User: The target is the bacterial selenium metabolism protein YedF: MSKTLNDCVIVVGNDGLGQGDEALRHKVLGSYFQTLLELGELPTAVVFYTAGVKMVADDSPVLRVLSSIAAEGVALIACRTCLEHYGLMERVAVGRIGNMMQIVEAQTAAAKVITL

The starting design is a 94-residue minibinder: NRLIRMTRRTIRISLAIIPIVRPVDSEEQTIENIEIMNRVQHALYMAQFKVENSTTLSEEERKELLKRTEKTIRMAKERLREVNRKLQELWAQQ

Predicted starting complex, target first:
Amino acid sequence: MSKTLNDCVIVVGNDGLGQGDEALRHKVLGSYFQTLLELGELPTAVVFYTAGVKMVADDSPVLRVLSSIAAEGVALIACRTCLEHYGLMERVAVGRIGNMMQIVEAQTAAAKVITL
Amino acid sequence: NRLIRMTRRTIRISLAIIPIVRPVDSEEQTIENIEIMNRVQHALYMAQFKVENSTTLSEEERKELLKRTEKTIRMAKERLREVNRKLQELWAQQ
Repeated sequence: MSKTLNDCVIVVGNDGLGQGDEALRHKVLGSYFQTLLELGELPTAVVFYTAGVKMVADDSPVLRVLSSIAAEGVALIACRTCLEHYGLMERVAVGRIGNMMQIVEAQTAAAKVITL
Repeated sequence: NRLIRMTRRTIRISLAIIPIVRPVDSEEQTIENIEIMNRVQHALYMAQFKVENSTTLSEEERKELLKRTEKTIRMAKERLREVNRKLQELWAQQ
């Protein structure tokens, strides 16, 4: 079990990683997080906004790997406004619902911010 | 079968934890409760994955274990929703 969390925040701002087709975006996002687990290079937080909030919902294709990330102590924070927009407030299946203040504070306090 | 025993143990532990994780009037404890539920969910998802991919379980054993695991996952998800609702309530009072 990795006990070391990097002073880093990772941003998921889309339904998957990058701008490719849906299946590829989901596969690559899953691979990205699985690789972080394998390397033991975990951020202090992952923040989700806009379409990225779909990744923490109960039908997410990356729910398992996100649950593994969260189990290591990584904070998963999904934007409330975005969850409301997509009708997902009652469907969050991992992590917590946060507001934009919390997301911005996490990003500005971090030594490094990685936007996927 | 070791997978059967470990899956049953994971379910038993999860069923013991879920009811004691309850909404409380503390932001700090509510965040901790979310973290506890994330760990419960992780254990259940890993058990589900192992049962789904096992080559040593009979079809009947797999079906029974998946049914119990899925039910427990639903209970854990509902508790997470309750704790997240409490967190939103606490923030609305600020």

Where does it sit?

Reply: Binder helix 2 lies along the target's helical stretch from Leu63 to Ala71. Binder helix 3 follows the target's loop from Glu90 to Gly95 and the strand carrying Arg96 and Ile97. All structures and outcomes here are computed, with a model's rating of the interface standing in for laboratory measurement.

User: With that design as the reference, what do Ile34Val and Tyr45Gln do?

Reply: Predicted binding is greatly reduced. Binder Ile34 rests against target Arg96, while Tyr45 spans target Leu63, Arg64 and Ser67. Both replacements are smaller and may cover less surface, but the variant cannot be placed reliably, and neither mutation is isolated.

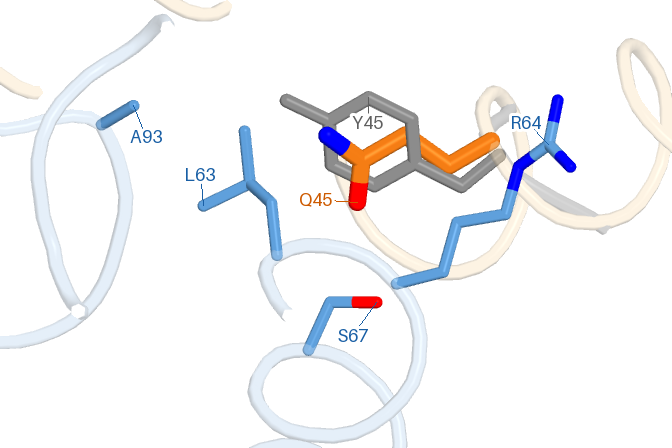
Tyr45Gln overlaid on the reference pose near target Leu63, Arg64 and Ser67, with the old side chain gray, the new one orange and target residues blue. Only one of the repeated predictions is pictured each time, with dashes for its possible hydrogen bonds; the text counts only contacts that most of the models share.

User: What about His42Phe?

Reply: It scores below the reference. The histidine touches target Ser67, Ser68 and Ala71 and hydrogen-bonds to Ser68. Phenylalanine keeps a ring but cannot make that bond, a plausible cost, although its placement is uncertain.

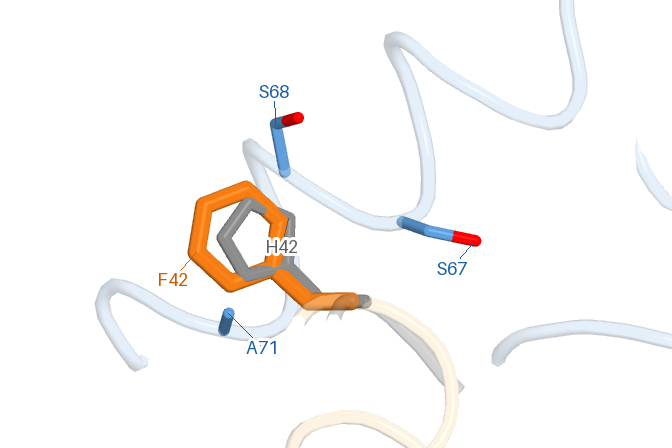
His42Phe beside target Ser67, Ser68 and Ala71.

User: And Phe49Pro with Leu87Lys?

Reply: The pair is far inferior by the score. Binder Phe49 leans on target Arg64, and Leu87 grazes target Arg96 and Ile97. No dependable pose emerges. Proline may disrupt helix 2, and lysine may repel target Arg96, but this step cannot separate those effects.

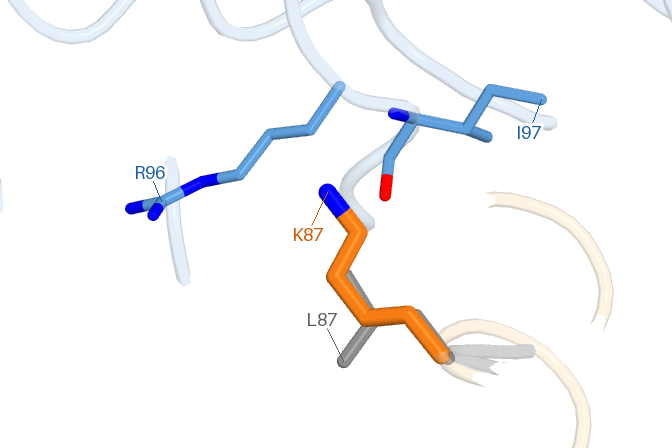
Leu87Lys overlaid on the reference pose near target Arg96 and Ile97.

User: How do Ile34Trp and Phe49Leu fare?

Reply: The predicted effect is negative. The original side chains lie against target Arg96 and Arg64, respectively. Added bulk at one site or a lost ring at the other could spoil the fit, though the new contacts are unresolved.

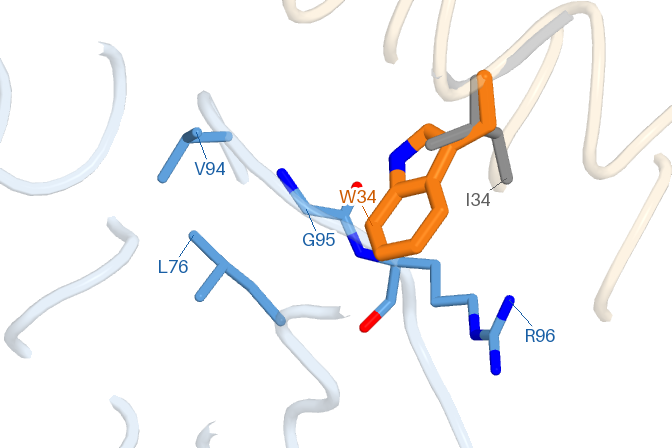
Ile34Trp overlaid on the reference pose near target Val94, Gly95 and Arg96.

User: What happens with Glu52Leu and Leu80Tyr?

Reply: This variant is less likely to bind, by the model. Binder Glu52 forms a salt bridge with target Arg64, which leucine cannot do. Binder Leu80 nestles against target Ala93 and Val94, where tyrosine may be too large. Without a trustworthy pose, both explanations remain tentative.

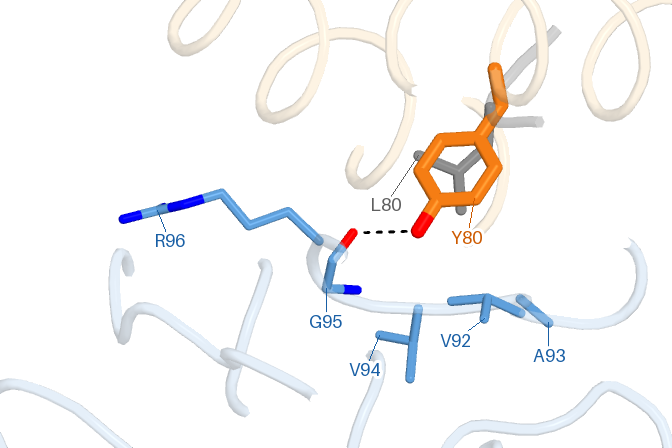
Leu80Tyr beside the target stretch from Val92 to Arg96.

User: What does Ile34His do alone?

Reply: It scores far below the reference. Isoleucine offers target Arg96 a branched, nonpolar surface, whereas the histidine variant has no clear placement. Since the valine and tryptophan variants also fall, albeit alongside other mutations, isoleucine's particular size and shape may matter.

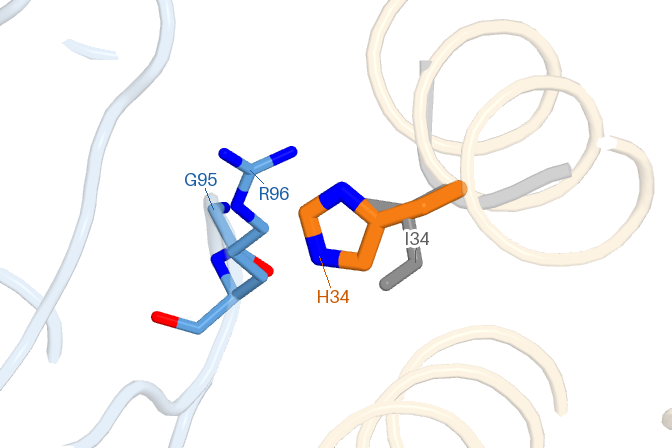
Ile34His overlaid on the reference pose near target Gly95 and Arg96.

User: And Asn84Gly?

Reply: Predicted binding is sharply reduced. The asparagine hydrogen-bonds to the backbone of target Gly95 and Ile97 and touches Arg96 and Ile97. Glycine has no side chain to do this and can loosen a helix, which may explain why the model cannot settle on a pose.

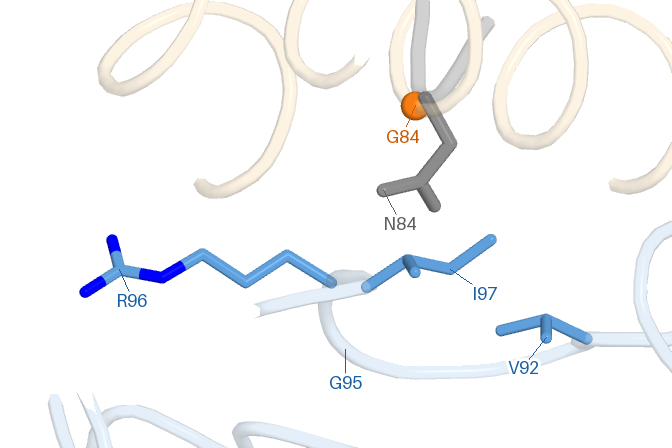
Asn84Gly overlaid on the reference pose near target Gly95, Arg96 and Ile97.

User: How does His42Asn compare?

Reply: It is far inferior by the score. Asparagine is polar but may be too short to reproduce histidine's contacts with target Ser67, Ser68 and Ala71, and its placement is unreliable. Together with the phenylalanine result, this suggests that the site favors both a ring and hydrogen bonding.

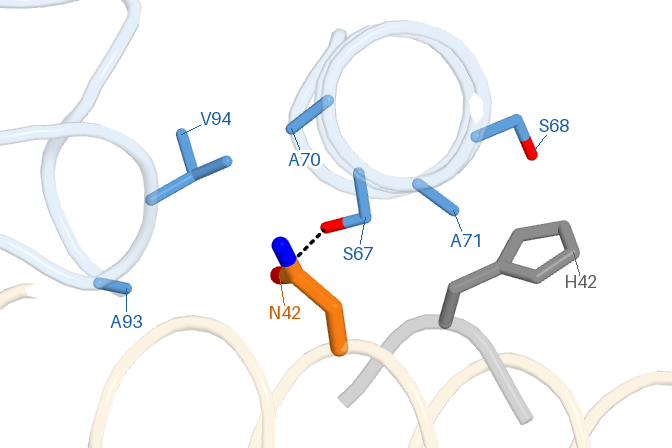
His42Asn with target Ser67, Ser68, Ala70 and Ala71.

User: What about Gln41Leu?

Reply: Predicted binding is improved, and this variant becomes the reference. Glutamine's hydrogen bond to the backbone of target Ala93 gives way to a glancing contact, and the binder shifts. Binder Lys77 and Asn84 gain bonds to the backbone of target Asp58 and Glu90, respectively. However, binder Ile31 and Ile34 leave target Arg96, binder Asn38 leaves target Ala70, and binder Arg81 nears the like-charged target Arg91. These mixed changes do not clearly explain the gain.

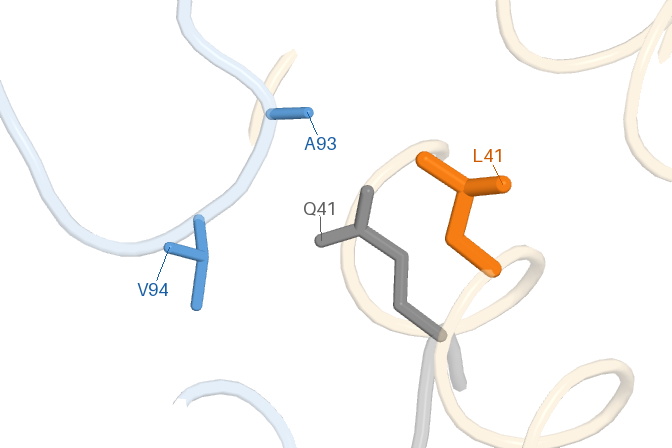
Gln41Leu beside target Ala93 and Val94.

User: What comes of adding Met46Glu and Glu70Asp?

Reply: The result scores far above the reference and replaces it, carrying both mutations forward. Binder Met46 only brushes target Arg64 and Ser68, whereas Glu46 lies against Arg64 and forms a salt bridge. The pose shifts, restoring the contacts of binder Ile31, Ile34 and Asn38, while binder Gln48 and Glu52 release target Arg64. Binder position 70 has no lasting target contact either way, so the new charge pair is the likelier cause, though it is not isolated.

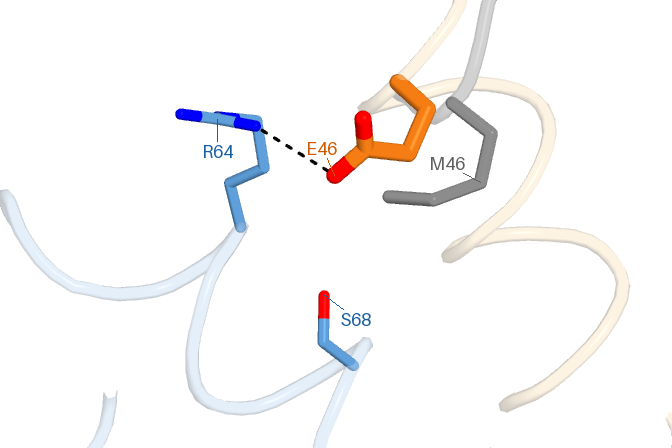
Met46Glu beside target Arg64 and Ser68.

User: And Asn38Tyr with Glu46Gln?

Reply: Their predicted effect is negative. The tyrosine keeps asparagine's bond to the backbone of target Gly95 but moves from target Ala70 onto Ala93, Val94 and Gly95. The neutral glutamine loses the salt bridge to target Arg64. The binder also shifts, drawing its Ile31 and Ile34 off target Arg96. Either mutation could be responsible.

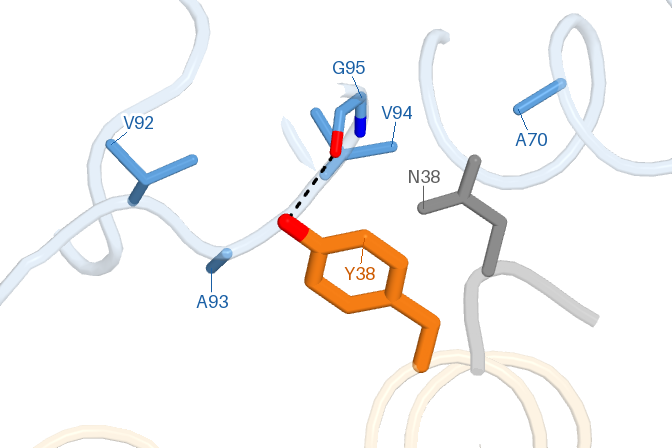
Asn38Tyr with target Ala70, Ala93, Val94 and Gly95.

User: What does Thr7Val do?

Reply: Predicted binding is essentially unchanged, so the reference keeps threonine. This position lies in binder helix 1, where neither side chain makes a persistent target contact.

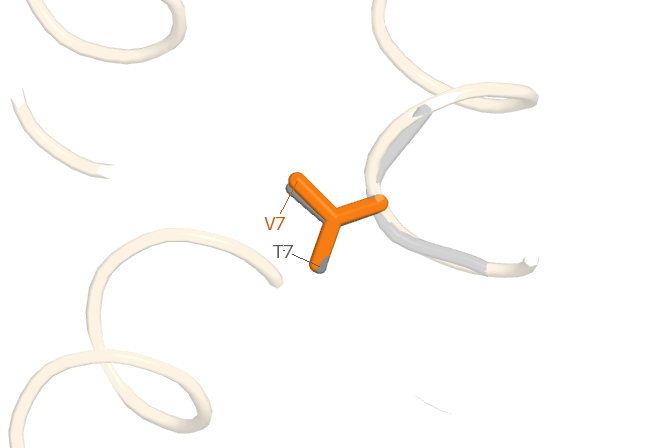
Thr7Val, with no target residue near enough to draw.

User: How does Phe49Arg fare?

Reply: By the model, it is much less likely to bind. The phenylalanine ring rests against target Arg64, while arginine hardly reaches it, plausibly because the positive charges repel. In the shifted pose, binder Gln48 and Glu52 regain target Arg64, but binder Ile31, Ile34 and Asn38 lose their packing against target Arg96 and Ala70.

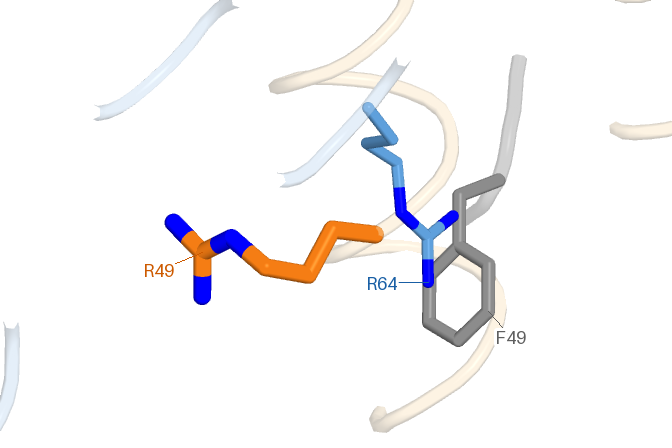
Phe49Arg beside target Arg64.

User: And Arg39Ile?

Reply: It scores far below the reference. The long arginine reaches target Ala71, whereas isoleucine makes no stable contact. Binder His42 also loses its bond to target Ser68, and binder Glu46 its packing against target Arg64. Reach at this position may help seat that stretch of helix 2.

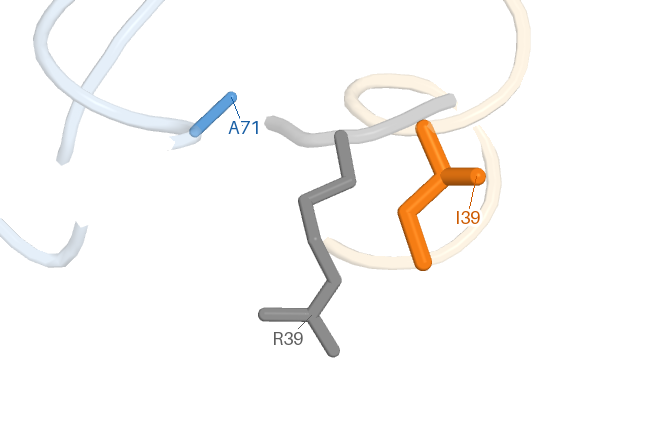
Arg39Ile beside target Ala71.

User: What if Phe49Arg comes with Lys50Gln?

Reply: The predicted effect is strongly negative. Here binder Arg49 does lie against target Arg64, but binder Glu46 loses its salt bridge and packing there, while Gln48 and Glu52 move in. Binder position 50 has no sustained target contact before or after. Phe49Arg alone already causes a large drop, and removing the neighboring positive charge does not rescue it.

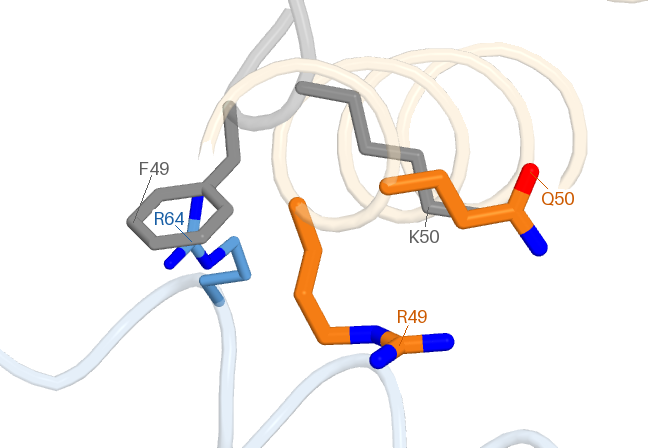
Phe49Arg and Lys50Gln with target Arg64.

User: What about Leu80Phe and Asn84Ser?

Reply: Predicted binding is greatly reduced. Binder Leu80 now fits against target Val92, Ala93 and Val94, and Asn84 bonds to the backbone of target Gly95 and Ile97. Phenylalanine may crowd the loop and serine may fall short of the backbone, but the pose is too uncertain to tell.

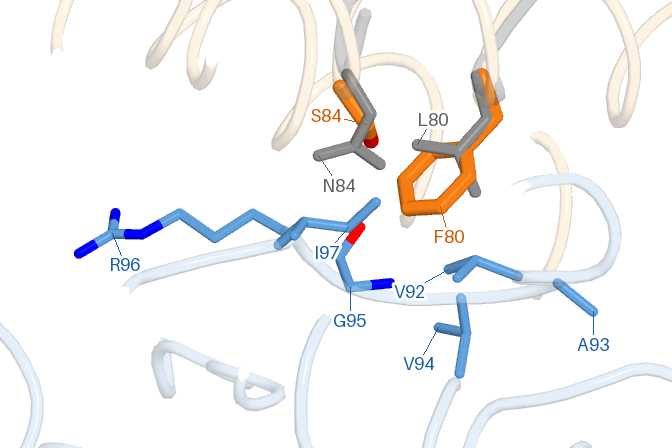
Leu80Phe and Asn84Ser overlaid on the reference pose along target Val92 to Ile97.

User: And Arg81Pro?

Reply: This step is far inferior by the score. The arginine forms a salt bridge with target Asp58, bonds to the backbone of target Glu90 and Val92, and touches target Glu90 and Arg91. Proline retains only contact with Glu90 and may distort helix 3. Binder Lys77 loses its own salt bridge to target Asp58 as well.

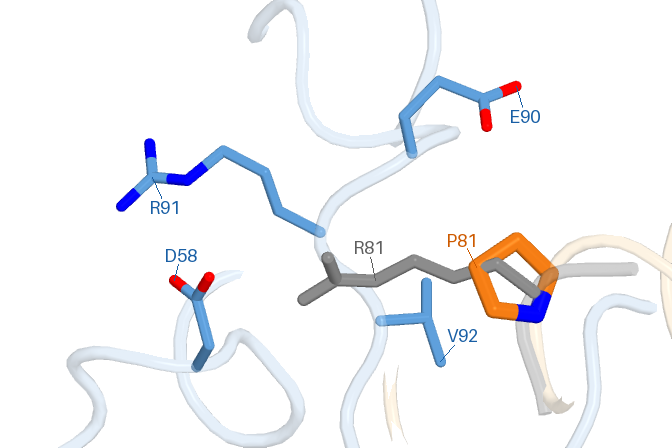
Arg81Pro with target Asp58, Glu90, Arg91 and Val92.

User: What does Trp91Glu do?

Reply: It is superior by the score and becomes the reference. The tryptophan covers target Ile97, Gly98 and Gln102, while glutamate instead hydrogen-bonds to Gln102. A polar partner may suit this edge of the site better than a bulky ring.

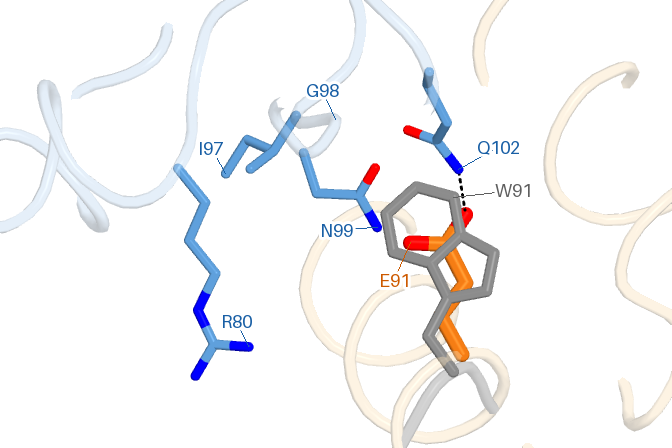
Trp91Glu with target Arg80, Ile97, Gly98, Asn99 and Gln102.

User: How do Phe49Leu and Leu80Tyr fare together?

Reply: They score far below the reference. Binder Leu49 still touches target Arg64, and Tyr80 keeps leucine's loop contacts while adding bonds to the backbone of target Val94 and Gly95. However, binder His42 loses its bond to target Ser68, and binder Tyr45 leaves target Leu63 and Arg64. The local gains may come at the expense of helix 2's fit, though neither mutation can be singled out.

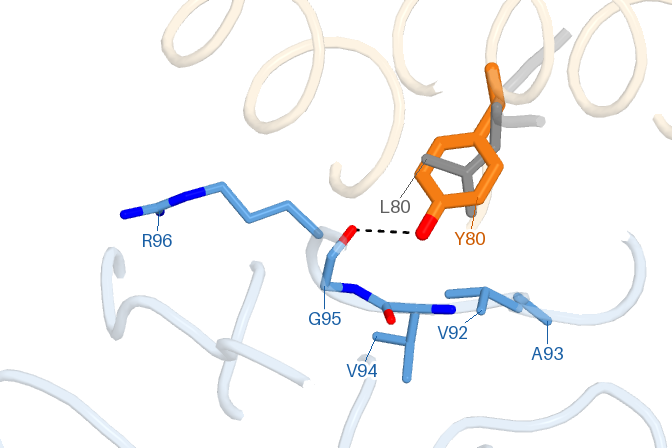
Leu80Tyr beside target Val92, Ala93, Val94 and Gly95.

User: Which design is best overall?

Reply: The one carrying Gln41Leu, Met46Glu, Glu70Asp and Trp91Glu scores far above the start and has a confidently predicted interface.

Its sequence is: NRLIRMTRRTIRISLAIIPIVRPVDSEEQTIENIEIMNRVLHALYEAQFKVENSTTLSEEERKELLKRTDKTIRMAKERLREVNRKLQELEAQQ

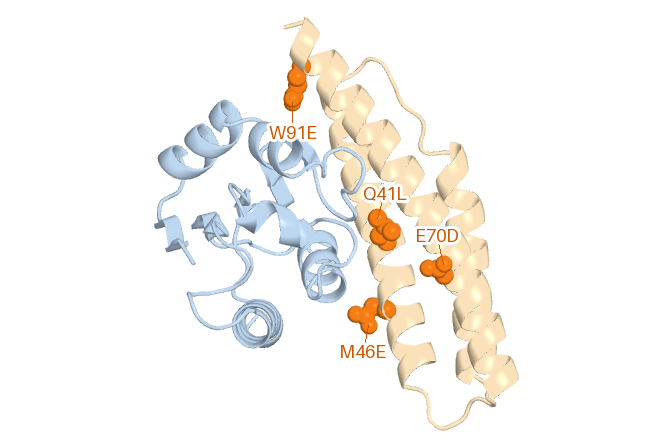
The whole final complex, with the target pale blue, the binder pale orange and side chains that differ from the start as orange spheres.

User: What does this target want from a binder?

Reply: On binder helix 2, the predictions favor surrounding target Arg64 with the aromatic Tyr45 and Phe49 and the acidic Glu46. Binder His42 supplies a hydrogen-bonding ring for target Ser67 and Ser68, the long Arg39 reaches target Ala71, and the nonpolar Ile31 and Ile34 meet target Arg96. Leucine is preferred to glutamine at binder position 41, for unclear reasons.

On binder helix 3, they favor the positive Lys77 and Arg81 facing target Asp58, with Arg85 facing target Glu90. The medium-sized, nonpolar Leu80 fits the target's loop, the amides of binder Asn84 and Gln88 engage the target's backbone, and the polar Glu91 meets target Gln102.

The predictions argue against arginine at binder position 49, proline within the contacting helices, and shorter side chains at binder positions 39, 42 and 84. Replacing binder Ile34 or putting an aromatic ring at binder position 80 also looks unfavorable, although the evidence at position 80 comes only from paired mutations.